Researcher: The target is a glycosyltransferase family 2 protein from the Bacillus subtilis group: MYKPCDKKTIVSFTMVKNEADIIEVFIRYNLKFLDHMFISINRPNDETRTILQNLLNEGLPITLWEDDDPSFEQNKKTTEAYHKISKEFNFDAIIFWTPMSLYMEI

The starting nanobody, numbered sequentially along its chain, is: QVQLQESGGGLVQAGGSLRLSCAASGSVSSDYTLTWYRQAPGKQREWVATMPRSGQINYASSVEGRFTLSRDNAKNTVYLQMNSLKPEDTAVYYCNLYQDGDTYWGQGTQVTVSS

Modelled complex:
């Protein structure tokens, strides 16, 4: 099936906690290359949630989840997110990365 | 700049149909994401359907099978065909366009479904 501009639908999943200093830049930069970003918010005590909610209200193509589980079980949580996203969203590729990746590429 | 104008809202009986339009004008690229949201009084804005840049359309489960997105590229217009309408679909419907780091919102169009 032909698609205009031969584009693939590329999305990401990121788990965040206290990333208020970088999260807005991280999202805006990656949306230049991604079609959608899924962000799991894990019990922050800084402005991370507020910043993310403001970006969502701005209309950026992101989806936010609250994750109240204090455990650090990254592999399990990533697997569950993949299955949830795959059932609800059509995509060709999904990237799992952290806000630290932004600093390594700049 | 991009301007968005929604139209096609109105009053309809339960089980009826409406077609909403979101017409985009201005500096519209070929690579935009267009999303429909709705907001009922006293509720948070709810995602309805998205046409990402790739064209792979996604629907909220509450509307899947009843609502259909389509696009007319010649008119820079995206349509939301709403069938089998229910009173729960009553809301102001907003279109949103995201392109090249910028977002744009329409003014909204009211849809009211009576029982």
């Amino acid at each position: 099936m032909y698609k205009p501009c031969d584009k693939k639908t590329i999305v990401s999943f990121t788990m965040v906690k206290n990333e208020a200093d970088i999260i807005e830049v991280f999202i805006r930069y990656n949306l230049k290359f991604l079609d959608h970003m899924f962000i799991s918010i894990n019990r922050p005590n800084d402005e991370t949630r507020t910043i993310l909610q403001n970006l969502l209200n701005e209309g950026l193509p992101i989806t936010l989840w609250e994750d109240d589980d204090p455990s650090f079980e990254q592999n399990k949580k990533t697997t569950e997110a993949y299955h949830k996203i795959s059932k609800e969203f059509n995509f060709d590729a999904i990237i799992f990365w952290t806000p630290m990746s932004l600093y390594m590429e700049i | 700049q991009v301007q968005l104008q929604e139209s096609g809202g109105g009053l309809v009986q339960a089980g009826g149909s409406l077609r909403l339009s979101c017409a985009a004008s201005g500096s519209v690229s070929s690579d935009y994401t267009l999303t429909w949201y709705r907001q009922a009084p006293g509720k948070q804005r709810e995602w309805v359907a998205t046409m990402p840049r790739s064209g792979q359309i996604n629907y909220a489960s509450s509307v899947e099978g009843r609502f259909t997105l389509s696009r007319d590229n010649a008119k820079n217009t995206v349509y939301l065909q709403m069938n089998s309408l229910k009173p729960e679909d009553t809301a102001v419907y907003y279109c949103n366009l995201y392109q090249d780091g910028d977002t744009y919102w329409g003014q909204g169009t009211q849809v009211t479904v009576s029982s």

Modeller: Every structure and binding outcome here is a prediction, with no measured affinity behind it.

Researcher: What does S30→I + Y98→L do to the binder?

Modeller: It ranks far worse than the start, which remains the running best. In CDR3, Y98 lies against the target's L31, L60 and P61, while S30 in CDR1 has no lasting contact. Leucine may cover that hydrophobic patch less well, but the variant cannot be placed reliably, and either substitution could be responsible.

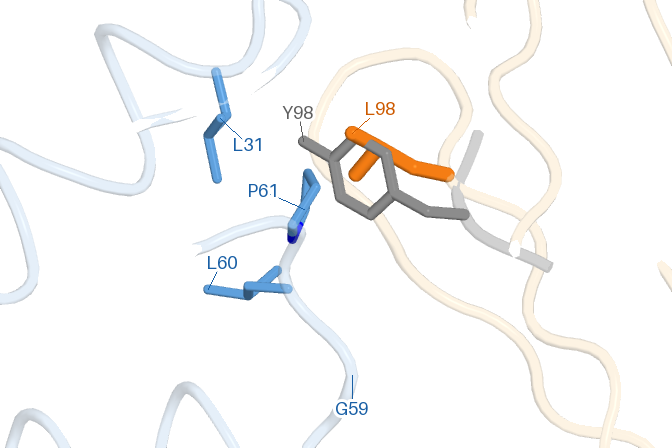
Y98→L beside the target's L31, G59, L60 and P61, with the old side chain gray, the new one orange and target residues blue. Throughout, dashed lines are the polar contacts of just the one model drawn; the discussion ignores those that don't recur across predictions.

Researcher: And S30→M + R53→K + S54→N?

Modeller: Predicted binding is much weaker, with no dependable binding geometry. In the starting CDR2, R53 forms a salt bridge with target D35 and a hydrogen bond to the target's L34 backbone, and S54 hydrogen-bonds to target T9. Lysine keeps the charge and asparagine stays polar, but both change shape. Their effects cannot be separated from that of M30.

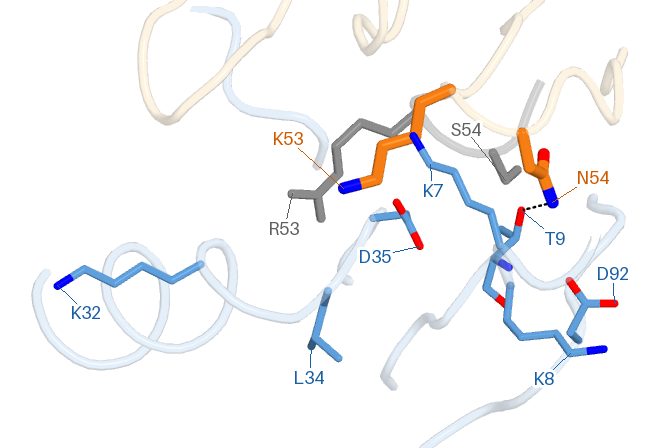
S54→N and R53→K near target K7, T9, L34 and D35.

Researcher: What about Y98→Q by itself?

Modeller: It comes out far behind in the prediction, and its position on the target is uncertain. This isolates position 98. The target's leucines and proline there probably suit a broad aromatic ring better than a flexible polar amide.

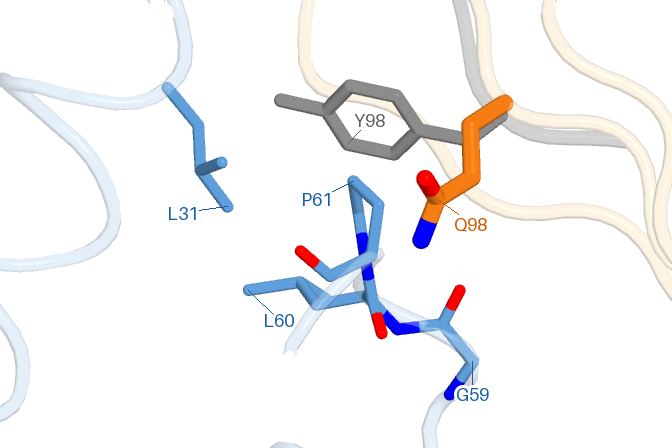
Y98→Q laid onto the earlier design's pose, by target L31, L60 and P61.

Researcher: How does R53→I fare?

Modeller: It is predicted to impair binding severely. Isoleucine cannot make arginine's bonds to target L34 and D35, but without a trustworthy complex, it is unclear whether that loss or the branched shape matters.

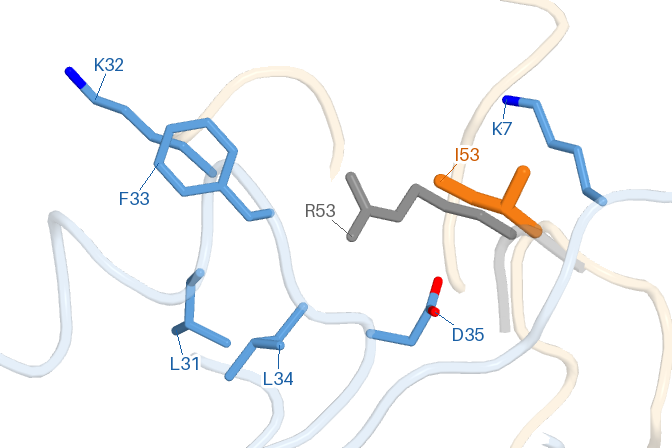
R53→I near target K7, L34 and D35.

Researcher: What happens with S30→R?

Modeller: The ranking is about the same, so the start stays. Neither side chain engages the target consistently, which suggests room for a large, charged residue but no partner for it.

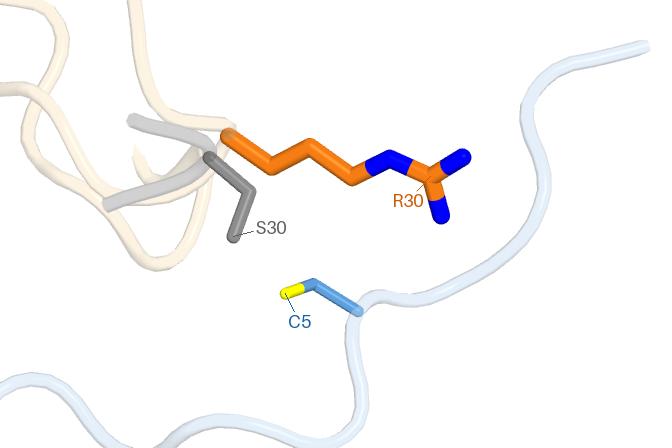
S30→R with target C5.

Researcher: And R53→P?

Modeller: It is predicted to bind more tightly and becomes the running best. Proline gives up arginine's bonds and only grazes target K7 and D35. Meanwhile, the binder's S30 backbone gains a hydrogen bond to K7, and its S54 leans on target K8 instead of T9, though still hydrogen-bonded to T9. So the salt bridge is dispensable. Since isoleucine also removes it and fares badly, proline's restriction of the loop backbone may be what helps.

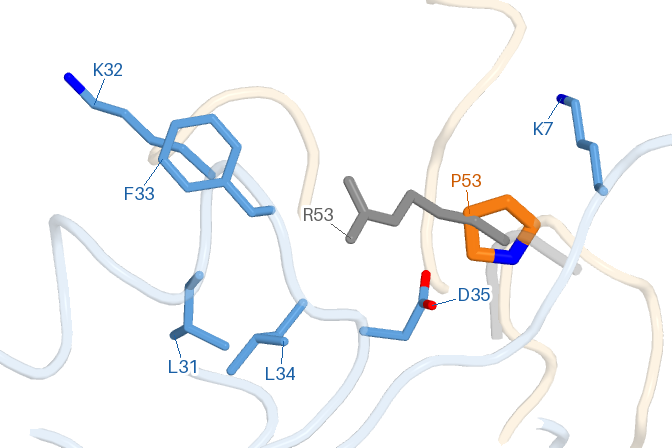
R53→P near target K7, L34 and D35.

Researcher: With P53 in place, what does S54→L + G55→I + Y98→F give?

Modeller: A far worse ranking, and no reliable placement. Leucine removes the hydroxyl that binder S54 offers target T9, isoleucine restricts a CDR2 glycine with no regular target contact, and phenylalanine removes the hydroxyl of Y98. Any of these could contribute.

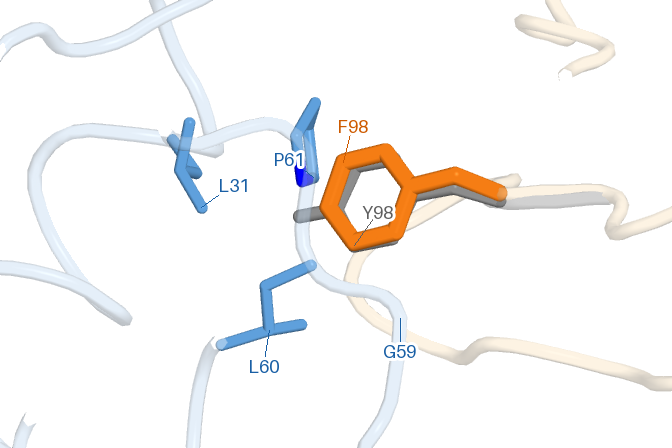
Y98→F laid onto the earlier design's pose, by target L31, L60 and P61.

Researcher: How about Q56→T + N96→Q?

Modeller: The pair is predicted to be very harmful. In the running best, CDR2's Q56 hydrogen-bonds to target T9, and CDR3's N96 brushes target E58 and G59. One side chain shortens and the other lengthens, but the resulting complex is too uncertain to show which matters.

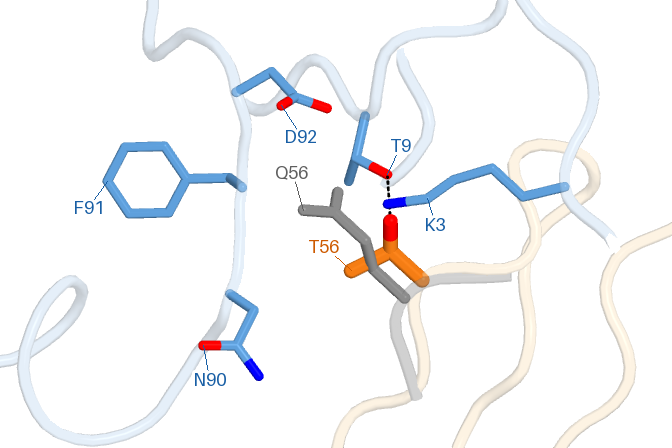
Q56→T among target T9, N90, F91 and D92.

Researcher: And N58→T + N96→S?

Modeller: This falls far behind in the prediction, again without a credible binding geometry. The binder's N58 rests against target F89 and N90, hydrogen-bonding to both the backbone and side chain of N90. Threonine may not reproduce that arrangement, although the change at binder position 96 could also be responsible.

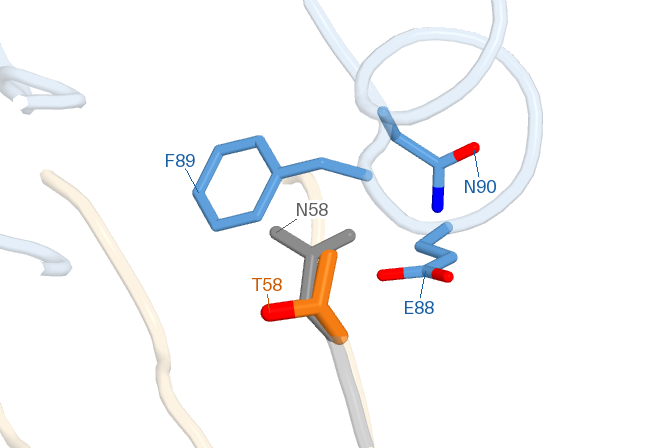
N58→T laid onto the earlier design's pose, by target E88, F89 and N90.

Researcher: What comes of L34→M + P52→Y in the binder?

Modeller: It is predicted to bind much more tightly and takes over as the running best. In CDR2, P52 only skims target T9, whereas tyrosine spreads across target T9, D35, H36 and F89 and hydrogen-bonds to H36. The binder's S30 loses its backbone bond to target K7. The new ring is the likelier source of the gain, since CDR1 position 34 stays off the target, but an internal effect of methionine is possible.

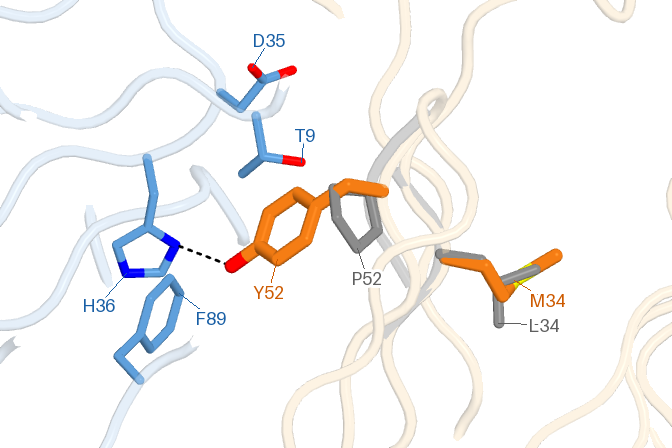
P52→Y and L34→M, with target T9, D35, H36 and F89.

Researcher: From there, what does D31→F + Y52→V do?

Modeller: It ranks worse. In CDR1, D31 trades its salt bridge with target K7 for phenylalanine's nonpolar contact. Valine at 52 reaches only target F89, leaving T9, D35 and H36. The binder's P53 settles against K7, while its S54 loses contact with target K8. Both the lost charge pair and the smaller footprint are plausible costs.

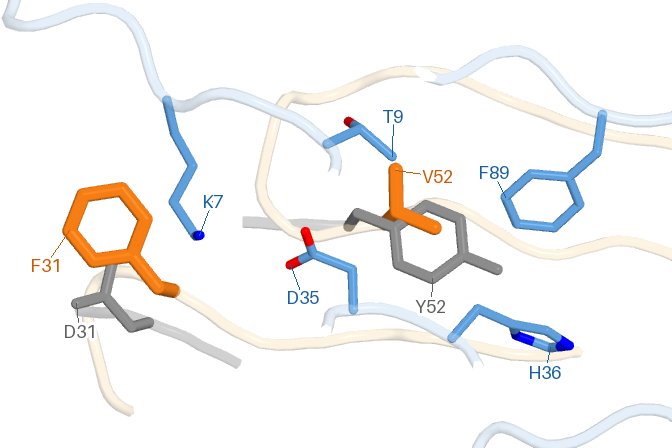
Y52→V and D31→F, with target K7, T9, D35, H36 and F89.

Researcher: And S54→F + N58→Q + Y98→F?

Modeller: Binding is predicted to be far weaker, and no convincing complex emerges. A bulky ring replaces binder S54 beside target K7, K8 and T9, the amide facing target N90 lengthens, and the ring on target L60 and P61 loses its hydroxyl. With all these disturbed together, none can be singled out.

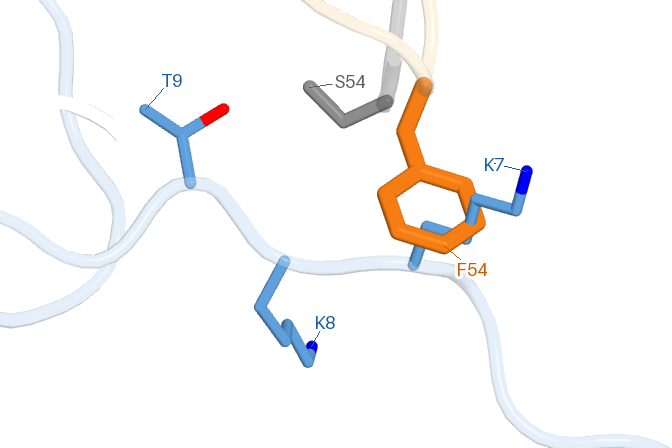
S54→F laid onto the earlier design's pose, by target K7, K8 and T9.

Researcher: What is the effect of Y59→H?

Modeller: It is predicted to be harmless, with no real gain, and is not kept. This CDR2 position makes no sustained contact with the target as either residue.

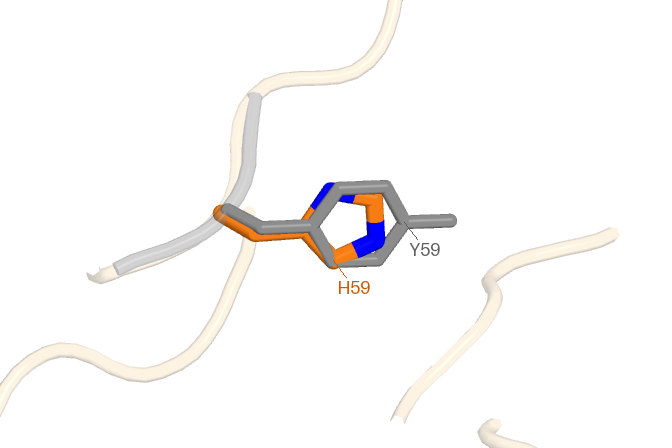
Y59→H, with no target residue close enough to draw.

Researcher: What about S54→A + Y98→G?

Modeller: That comes out far behind in the prediction. Alanine still touches target K7 and K8 but cannot hydrogen-bond to T9. Glycine abandons target L60 and P61, and binder T103 no longer lies against target E58. New hydrogen bonds from binder Q56 to target D92 and the F91 backbone do not compensate. Losing the ring fits the Y98→Q result, though alanine may add to the cost.

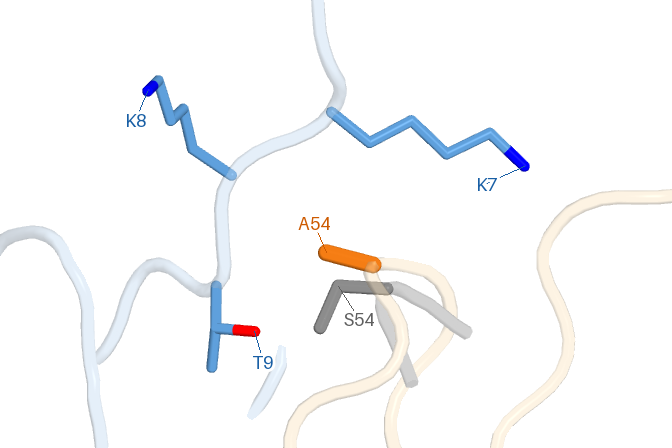
S54→A beside target K7, K8 and T9.

Researcher: And S30→D + Q56→T + D102→G?

Modeller: Together they are predicted to improve binding, making a new running best. The binder's D30 lightly touches target K7, perhaps drawn by its positive charge. Its T56 keeps the hydrogen bond to target T9 and contact with T9 and N90, but no longer reaches F91. CDR3 position 102 remains clear of the target. The contacts do not reveal which substitution helps, but T56 is tolerated here, casting suspicion on N96→Q in the earlier pairing.

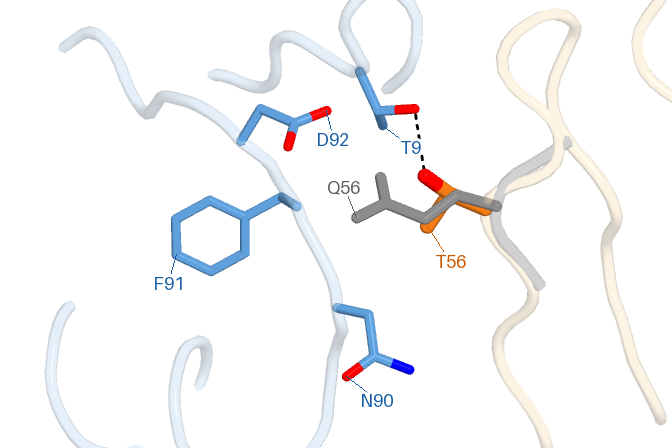
Q56→T among target T9, N90, F91 and D92.

Researcher: Keeping those, what does N58→F do?

Modeller: It ranks far worse. Phenylalanine still contacts target F89 and N90 but cannot hydrogen-bond to the N90 backbone. The binder's I57 also loses its backbone bond to N90, and its T56 no longer presses against target T9. The site seems to need a compact polar group that lets the neighbouring residues sit close.

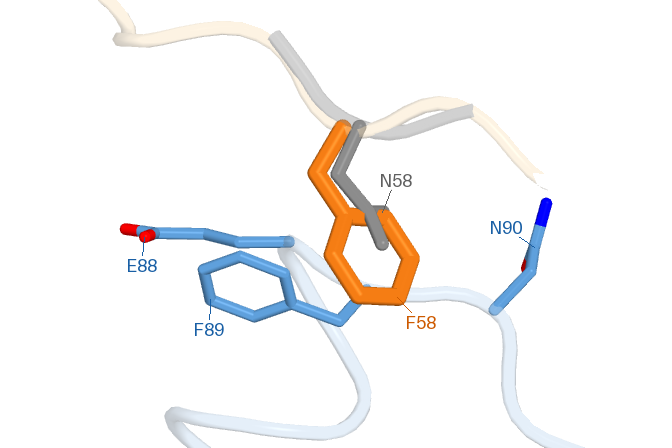
N58→F beside target E88, F89 and N90.

Researcher: How does Y52→S + P53→D turn out?

Modeller: It is predicted to bind much more weakly. Serine only brushes target T9 and D35 and loses H36. Aspartate gains a salt bridge with target K7 but sits near the like charge of D35, and binder S54 loses contact with target K8. Repulsion and the missing ring may both outweigh the new charge pair.

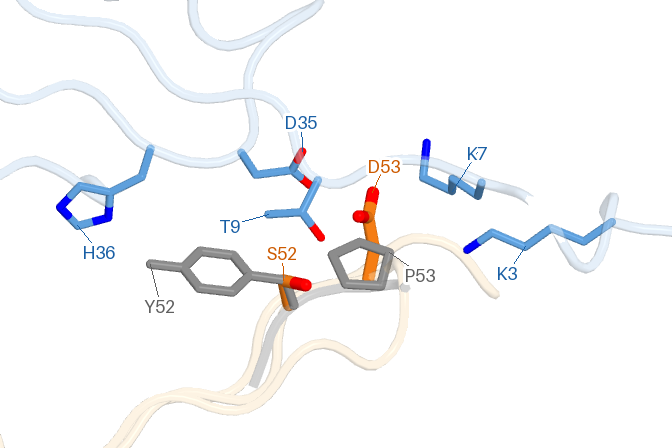
Y52→S and P53→D, with target K7, T9, D35 and H36.

Researcher: And Y52→T alone?

Modeller: The prediction puts it far behind. Threonine touches and hydrogen-bonds to target T9 but reaches neither D35 nor H36, and binder S54 again comes away from target K8. This isolates position 52 and suggests that a hydroxyl cannot substitute for the ring's coverage.

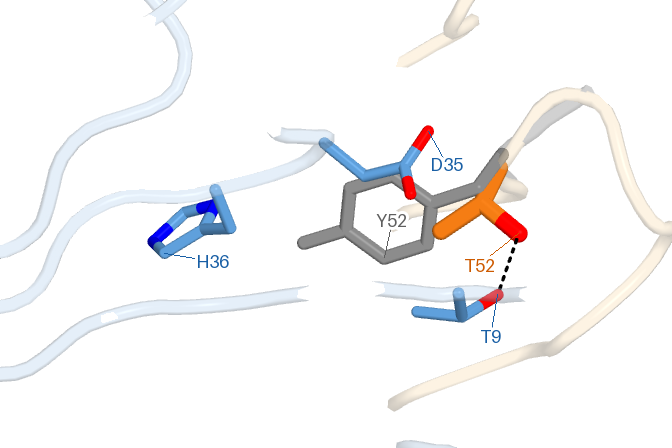
Y52→T by target T9, D35 and H36.

Researcher: What about Y52→F?

Modeller: It ranks about level, so tyrosine stays. Phenylalanine covers target T9, D35 and H36 and reaches F89, while the binder's framework W47 loses its contact with F89. The hydrogen bond to H36 disappears at little apparent cost, suggesting that the ring matters more than the hydroxyl.

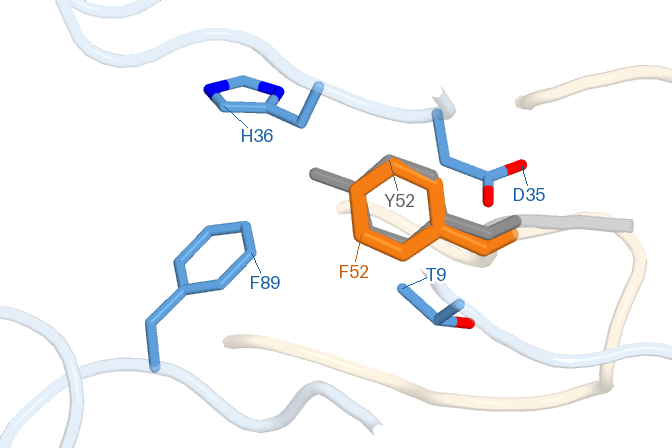
Y52→F among target T9, D35, H36 and F89.

Researcher: Which design is best overall?

Modeller: The one carrying S30→D + L34→M + P52→Y + R53→P + Q56→T + D102→G. It ranks far better than the start, and its interface is predicted with confidence: QVQLQESGGGLVQAGGSLRLSCAASGSVSDDYTMTWYRQAPGKQREWVATMYPSGTINYASSVEGRFTLSRDNAKNTVYLQMNSLKPEDTAVYYCNLYQDGGTYWGQGTQVTVSS

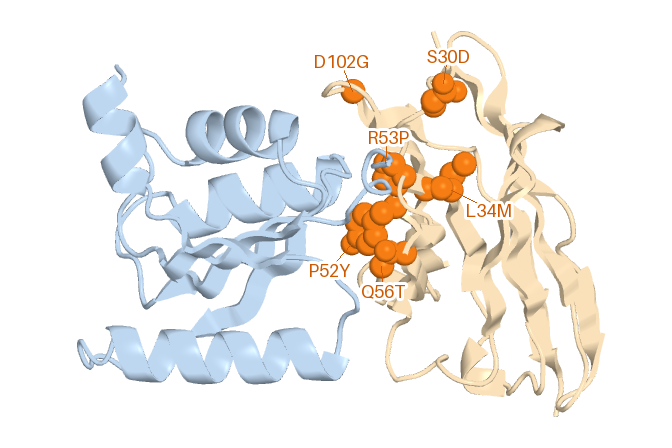
The whole final complex, with the target pale blue, the binder pale orange and side chains that differ from the start as orange spheres.

Researcher: What does this target want from a binder?

Modeller: The predictions favor an aromatic ring, tyrosine or phenylalanine, at binder position 52, covering target T9, D35 and H36. They favor proline at 53, tyrosine at 98 against target L60 and P61, and asparagine at 58, which joins the binder's I57 backbone in hydrogen-bonding to target N90.

The best design also pairs D31 with target K7 and offers the hydroxyls of S54 and T56 to target T9, though these positions are only varied in combinations. Its unvaried R45, T103 and W105 hydrogen-bond to the target backbone at N57 and E58, and its W47 rests on target F89.

The predictions disfavor small side chains at binder position 52, isoleucine at 53, phenylalanine at 58 and losing the ring at 98. An acidic residue beside target D35 also looks risky. Overall, they favor aromatic coverage and compact hydrogen-bonding side chains over extra salt bridges.